# Substitutions in a nanobody aimed at an archaeal YkgJ protein

The target is a YkgJ family cysteine cluster protein from a Candidatus Bathyarchaeota archaeon, possibly just one domain of it. The site combines its N-terminal strand and flanking loops with a helix near the C-terminus.

Target: MRHQIVLGFDPNIRFECVKCGSCCRTVFEDVIPLQLYPQEVSRIRRMGYRDSVAYIGQVHYLKAVDSHCIFLTDDGLCMLRLKYGWSPVNCRLFPITVKLINDTFILDMNWNYSSKVGCRGFGSGPTIAERFKDIERLLSEIDEYIHGNIY

Starting nanobody: EVQLVESGGGLVQAGDSLRLSCTASGRTFTTYPVAWFRQAPGKEREFVSVINLYTGTTDYADSVRGRFSISADSAKNTVYLQMNSLKPEDTAVYYCAVSNIFNIDGLRERSDYAHWGQGTQVTVSS

Folding the sequences together gives this model.
Amino acid sequence: MRHQIVLGFDPNIRFECVKCGSCCRTVFEDVIPLQLYPQEVSRIRRMGYRDSVAYIGQVHYLKAVDSHCIFLTDDGLCMLRLKYGWSPVNCRLFPITVKLINDTFILDMNWNYSSKVGCRGFGSGPTIAERFKDIERLLSEIDEYIHGNIY
Amino acid sequence: EVQLVESGGGLVQAGDSLRLSCTASGRTFTTYPVAWFRQAPGKEREFVSVINLYTGTTDYADSVRGRFSISADSAKNTVYLQMNSLKPEDTAVYYCAVSNIFNIDGLRERSDYAHWGQGTQVTVSS
């Protein structure tokens, strides 16, 4: 990967998803506020879920029903991951957010959304630094989406 | 503001070893890469080595690979440069520097580093 990476948070922060389902719930809107890339929208629609994506302010999002992501199971798991072994990249990156500015990835921690939904993954598991190879792979996937290298 | 203080320089003979230290004080950048650069008289400052304290990843200039080793003691907020098999061409002022860029691949330019120490002189005689 040829991009420089800047972190807006302490890489010693520990996070591990405890499958509480909190990030797949919203208290504010009919969508999960994590951006989808056009290639991901196409993939979800090809899987047969054409009515699962909303388009708001030129950004695609997963729909929510009764404050839950349309793909959230009763056990707090993601049906996309269970059935297809895949989910949107920003769901896999949560709680990290990513922007690409002047060929540099800016990574921040989504404290406001994590707090509002009550994410319970902080304080245990590997540090962000220990996961960094995995994060770089996800950033490479985003880079391919932005530059149109995968469909 | 971060302050970087290098120490451990001196006069040694070719073939000797020397260990440099870089200690950070004030606001810590232990989450960011720490590099060593050097500047010989009449030459531009050149990259020597870099470490990311949190991932443990390192990189070295070809001229020092295998002879120099970069390491850290995070408890002391200190980065070391172990210099073995020293040669007269290693004579330089050695500087430590920190970057706000987390990944170290290709992080070898002076402009990649925002804060610098004042340097420590290493002189290797024949």

All structures and binding effects here come from prediction, not from experiment. Numbering runs sequentially along each chain, without an antibody scheme. Substitutions are always in the 126-residue nanobody, and each design is compared with the template, the best design up to that point.

At the start, the binder's CDR3 lies along target residues H3 to L7, with F102 also reaching target P11 and F132. In CDR2, Y54 rests against target P11 and N12.

## Y32M/T55L/D105H

The first design is Y32M/T55L/D105H, and it appears to impair predicted binding severely. Originally, Y32 in CDR1 grazes target L7, T55 in CDR2 grazes A129 and F132, and D105 in CDR3 sits near the like-charged E136. The variant cannot be placed reliably, so its contacts offer no explanation.

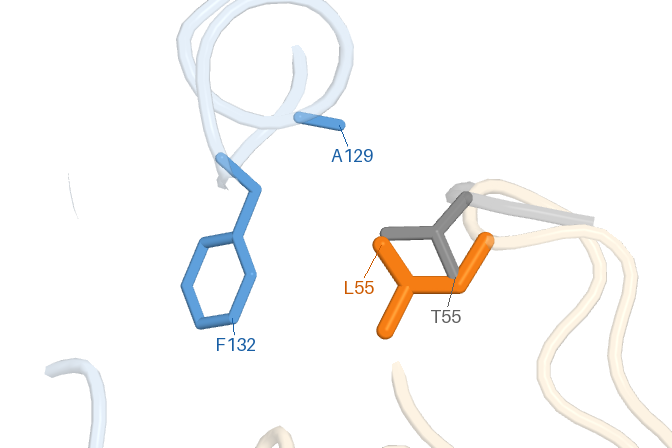
T55L near target A129 and F132, with the old side chain gray, the new one orange and target residues blue. In every panel, a dashed line is a polar contact in that particular model; the text counts only contacts that most of the models share.

## P33S/D105H

Built from the unchanged template, P33S/D105H is predicted to be the stronger binder. Neither new residue touches the target consistently, but histidine removes a negative charge beside target E136, plausibly easing repulsion. Serine may also relax CDR1, where F29 now meets target F9 and D10 and Y32 settles against L7. Both substitutions carry forward.

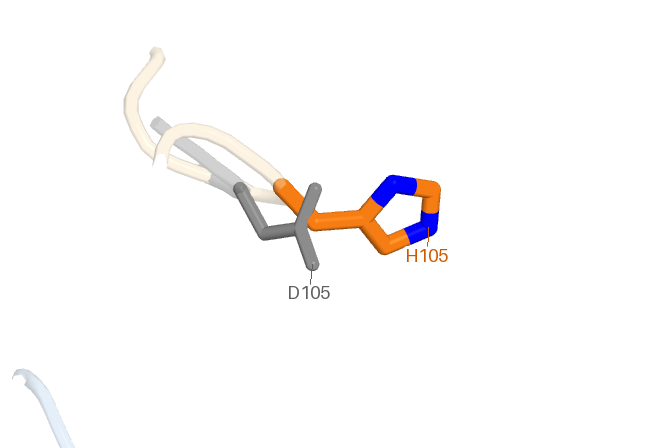
D105H, with no target residue close enough to draw.

## T30S/T55G/I101S

What T30S/T55G/I101S produces is much weaker predicted binding, with no dependable pose. T30 makes no lasting contact, but T55 leans on target A129 and I101, in CDR3, on Q4. Trimming those two side chains probably costs useful packing.

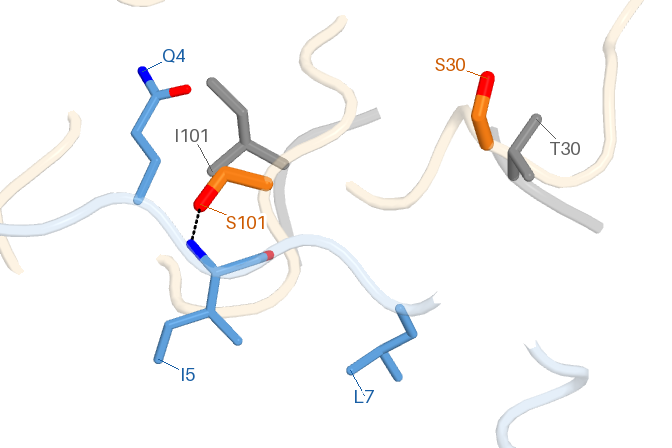
I101S and T30S with target Q4, I5 and L7.

## F29L/N100D/N103H

Let's talk about F29L/N100D/N103H. It badly hurts modeled binding and leaves the pose uncertain. In the template, F29 covers target F9 and D10, N100 brushes I5 and V6, and N103 hydrogen-bonds to the backbone of H3 and I5. Asparagine's small amide suits an exposed backbone, and a histidine ring may not reproduce that geometry.

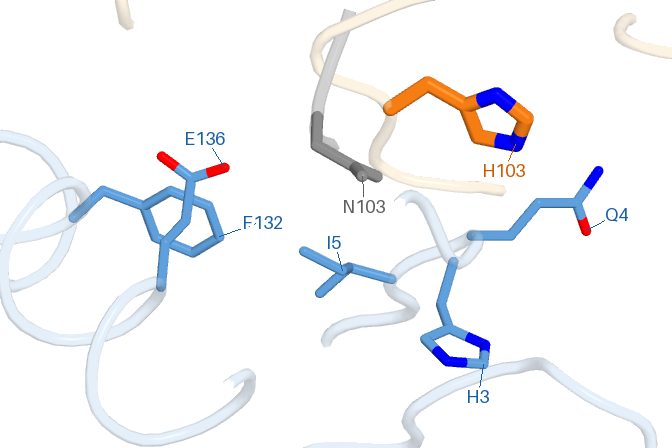
N103H among target H3, Q4, I5, F132 and E136.

## Y32M/T55L/D112N

Introduced into the template, Y32M/T55L/D112N produces a gain in predicted binding. M32 gives up tyrosine's hydrogen bond to the target L7 backbone but still contacts L7 and P11. L55 extends from A129 to F132, a nonpolar patch well suited to leucine. In CDR3, N112 loses aspartate's hydrogen bond to target Q4. Elsewhere, F102 gains packing with I5, and H105 meets R2 and bonds to its backbone.

All three carry forward. Y32M and T55L also appeared in the first design, so their effect seems to depend on the surrounding sequence.

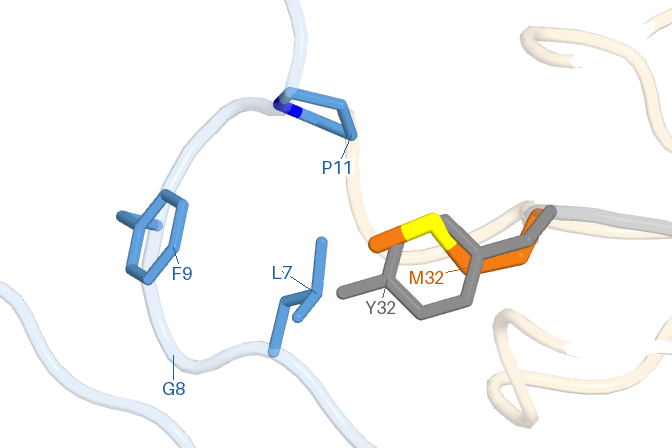
Y32M beside target L7, G8, F9 and P11.

## F102V/N103I

Modeled next is F102V/N103I, which appears to weaken binding drastically. The template's F102 pairs backbones with target I5 and nestles among I5, L7, P11, A129 and F132. No reliable pose emerges, but valine is probably too short for that space, and isoleucine has no amide to replace N103's hydrogen bonds.

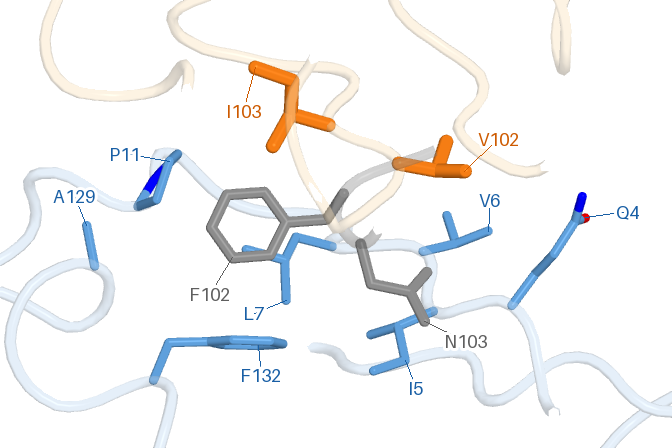
F102V and N103I with target Q4 to L7, P11, A129 and F132.

## Y54F/F102L

The Y54F/F102L variant is predicted to be by far the weaker binder, and its placement is unresolved. Y54 loses its hydroxyl beside target P11 and N12, while F102 loses its flat ring in the hydrophobic pocket. Both changes look conservative, yet either could be responsible.

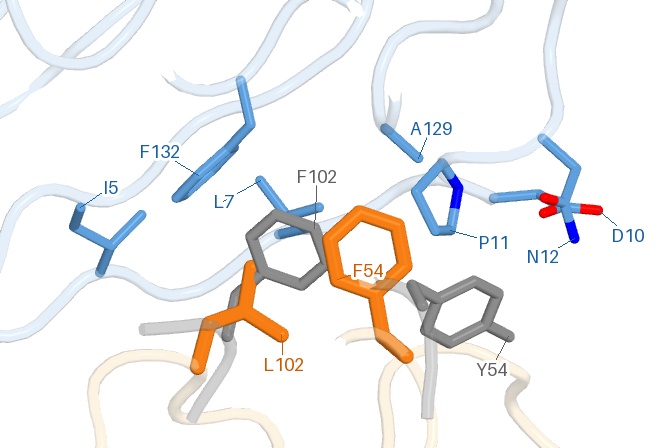
F102L and Y54F with target I5, L7, D10, P11, N12, A129 and F132.

## Y54L/N100W/F102L

Y54L/N100W/F102L yields far weaker computed binding, again without a trustworthy pose. It removes both aromatic rings that touch target P11, and such rings often stack well against proline. Tryptophan may also crowd target I5 and V6, which N100 only skims.

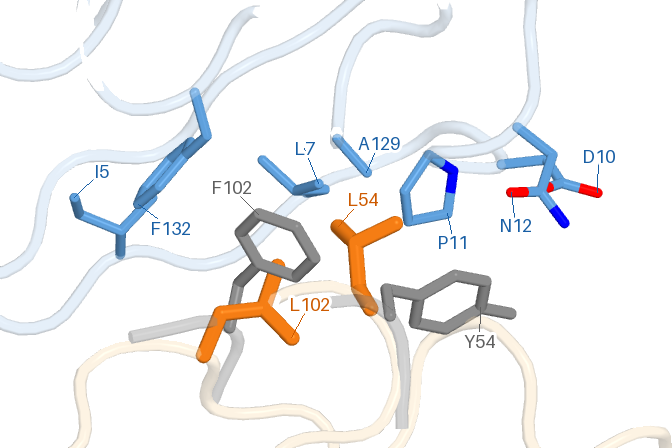
F102L and Y54L, laid onto the template's pose, with target I5, L7, D10, P11, N12, A129 and F132.

## M32N/I101Y/H105K

Consider M32N/I101Y/H105K. It hurts predicted binding. Y101 adds target V6 to its Q4 contact, and K105 reaches M1 but loses histidine's hydrogen bond to the R2 backbone. Polar N32 leaves L7 and hardly reaches P11. That lost packing, or lysine's positive charge beside target R2, may outweigh the additions.

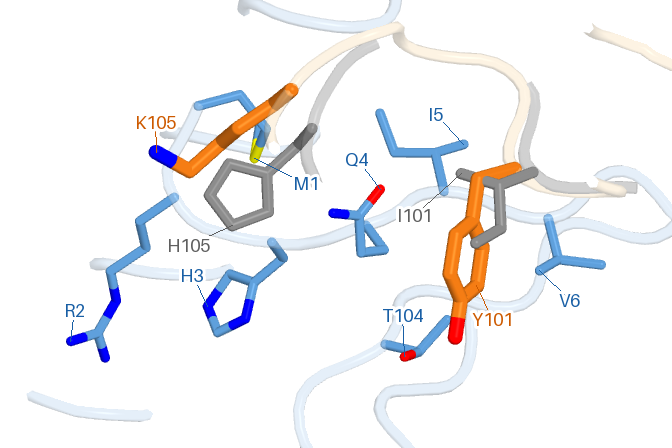
H105K and I101Y with target M1 to V6 and T104.

## I101P/N103S/G106L

Placed in the template, I101P/N103S/G106L produces a large loss in predicted binding, and the pose becomes unreliable. Proline constrains the backbone where I101 meets target Q4, and serine is probably too short for N103's hydrogen bonds. Leucine adds bulk where G106 passes close to Q4. Any of these could disturb CDR3.

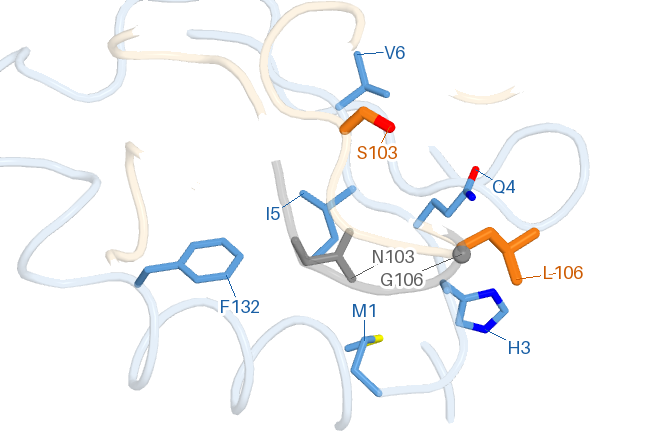
N103S and G106L, laid onto the template's pose, with target M1, H3 to V6 and F132.

## L55N/F102Y/G106S

Here the model is given L55N/F102Y/G106S, and binding appears greatly impaired, with no settled pose. Asparagine replaces the leucine against target A129 and F132, while tyrosine brings a hydroxyl to F102's pocket. Polar groups may be costly on these oily surfaces, though serine near target Q4 could contribute too.

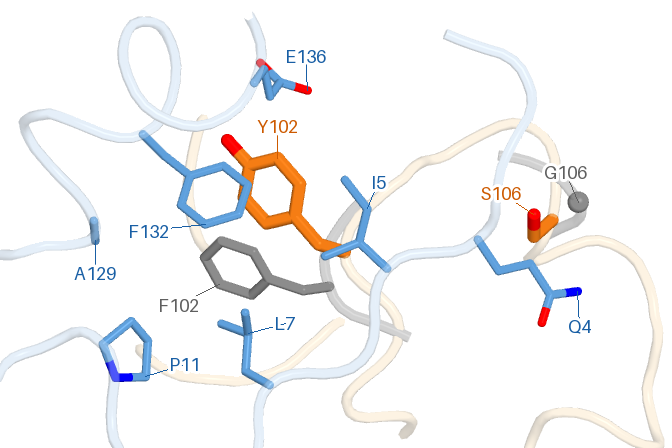
F102Y and G106S with target Q4, I5, L7, P11, A129, F132 and E136.

## M32F/F102M

Against the template, M32F/F102M is predicted to be a much weaker binder. Both new residues keep their predecessors' partners, including the backbone pairing with target I5, although H105's backbone loses its hydrogen bond to target Q4. The contacts explain little of so large a drop. Flexible methionine may simply fill the pocket less well than a ring.

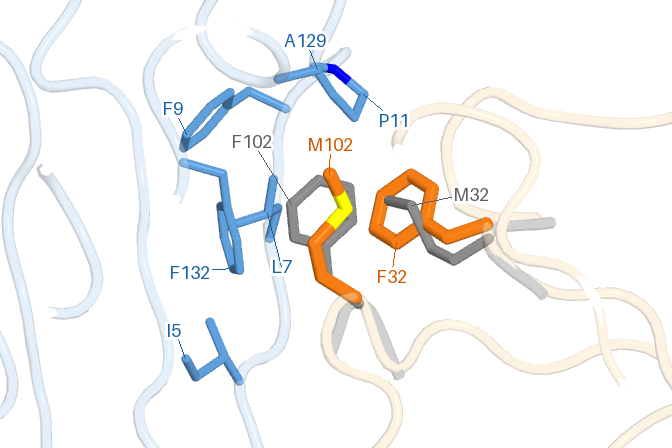
F102M and M32F with target I5, L7, F9, P11, A129 and F132.

## F29S/T30G/I104L

What F29S/T30G/I104L produces is tighter predicted binding. S29 abandons phenylalanine's contacts with target G8, F9 and D10, while binder positions 30 and 104 have no stable partner before or after. N100 now rests against target V6, but M32 loses L7 and F102 loses its packing with I5. The contacts do not account for the gain, which may reflect loop shape. All three substitutions carry forward.

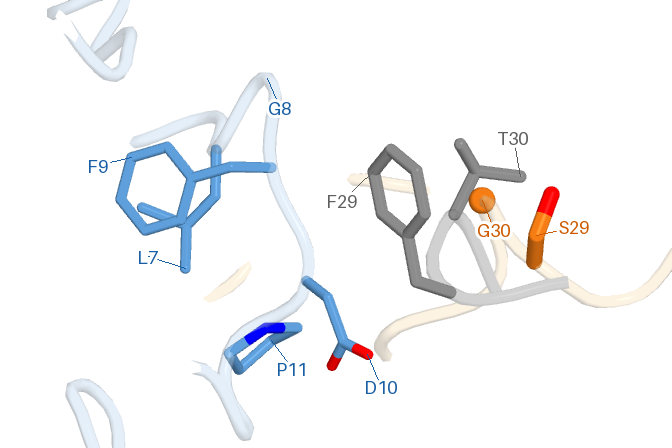
F29S and T30G beside target L7 to P11.

## M32Y/H105D/E109Q

Now take M32Y/H105D/E109Q. It sharply hurts modeled binding. Y32 regains target L7 and hydrogen-bonds to the backbone of L7 and F9, while CDR3 position 109 stays out of contact. D105 keeps Q4 but loses histidine's packing with R2 and H3. It also restores the negative charge that originally sat near target E136, making it a plausible cause, though not an isolated one.

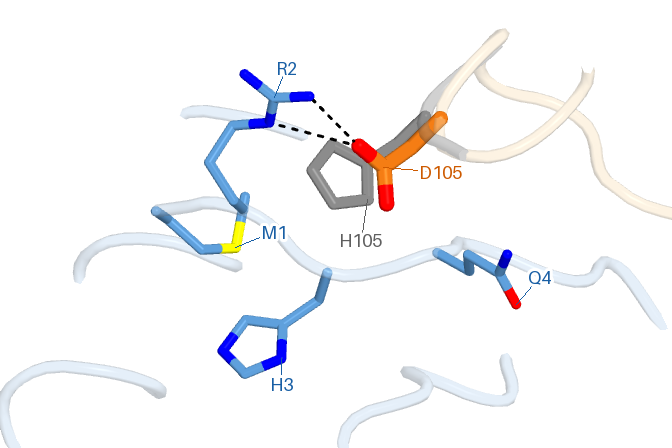
H105D beside target M1, R2, H3 and Q4.

## Y54H/N103I

Added to the template, Y54H/N103I produces a steep loss in predicted binding. H54 keeps target P11 but loses N12. I103 touches I5 and F132 and pairs backbones with I5, but asparagine's side-chain bonds to H3 and I5 are gone, along with its Q4 contact. L55 also slips off F132 and N100 off V6, suggesting a wider loosening.

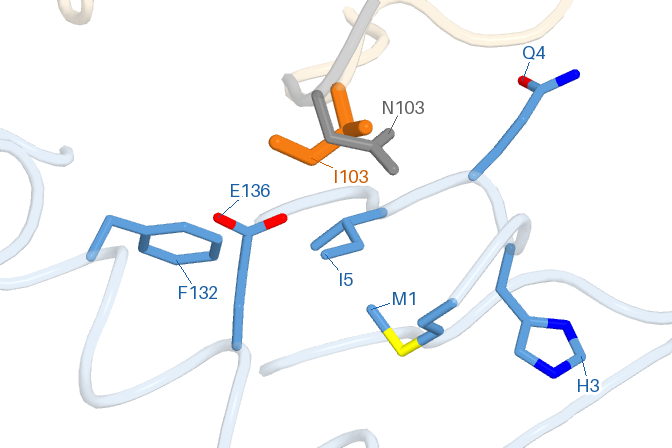
N103I with target M1, H3, Q4, I5, F132 and E136.

## The resulting design

The best design carries F29S/T30G/Y32M/P33S/T55L/I104L/D105H/D112N. It is predicted to bind far better than the starting nanobody, with a confidently modeled interface.

Final sequence: EVQLVESGGGLVQAGDSLRLSCTASGRTSGTMSVAWFRQAPGKEREFVSVINLYLGTTDYADSVRGRFSISADSAKNTVYLQMNSLKPEDTAVYYCAVSNIFNLHGLRERSNYAHWGQGTQVTVSS

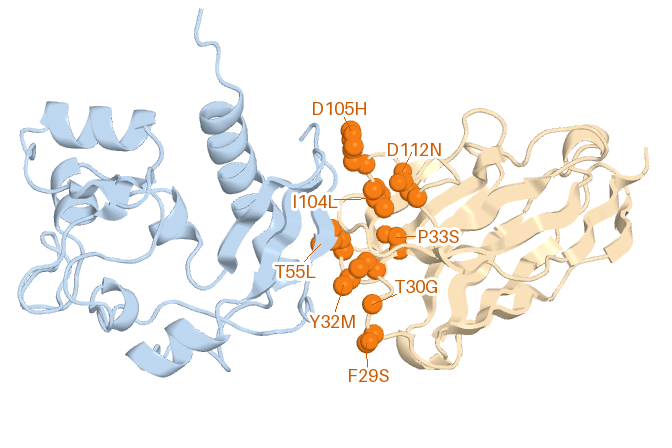
The final complex, with the target pale blue, the binder pale orange and side chains that differ from the start as orange spheres.

## What this target wants

The predictions favor a CDR3 that lies along the target's N-terminal strand. Binder F102 pairs with the I5 backbone and sets its ring among target L7, P11 and F132, while N103 offers a small amide to the backbone of H3 and I5. Every design replacing either does much worse, although each includes other substitutions.

Around that core, the models favor tyrosine at binder position 54 against target P11 and N12, leucine at 55 over A129 and F132, and methionine at 32 against P11. N100 and I101 cover target V6 and Q4, and histidine at 105 suits R2 to Q4. The large ring at binder position 29 appears dispensable.

The predictions argue against a negative charge at 105, a smaller or more polar side chain at 102, and losing the amide at 103. Extra contacts alone are a poor guide, since designs that add packing or hydrogen bonds can still be predicted to bind more weakly.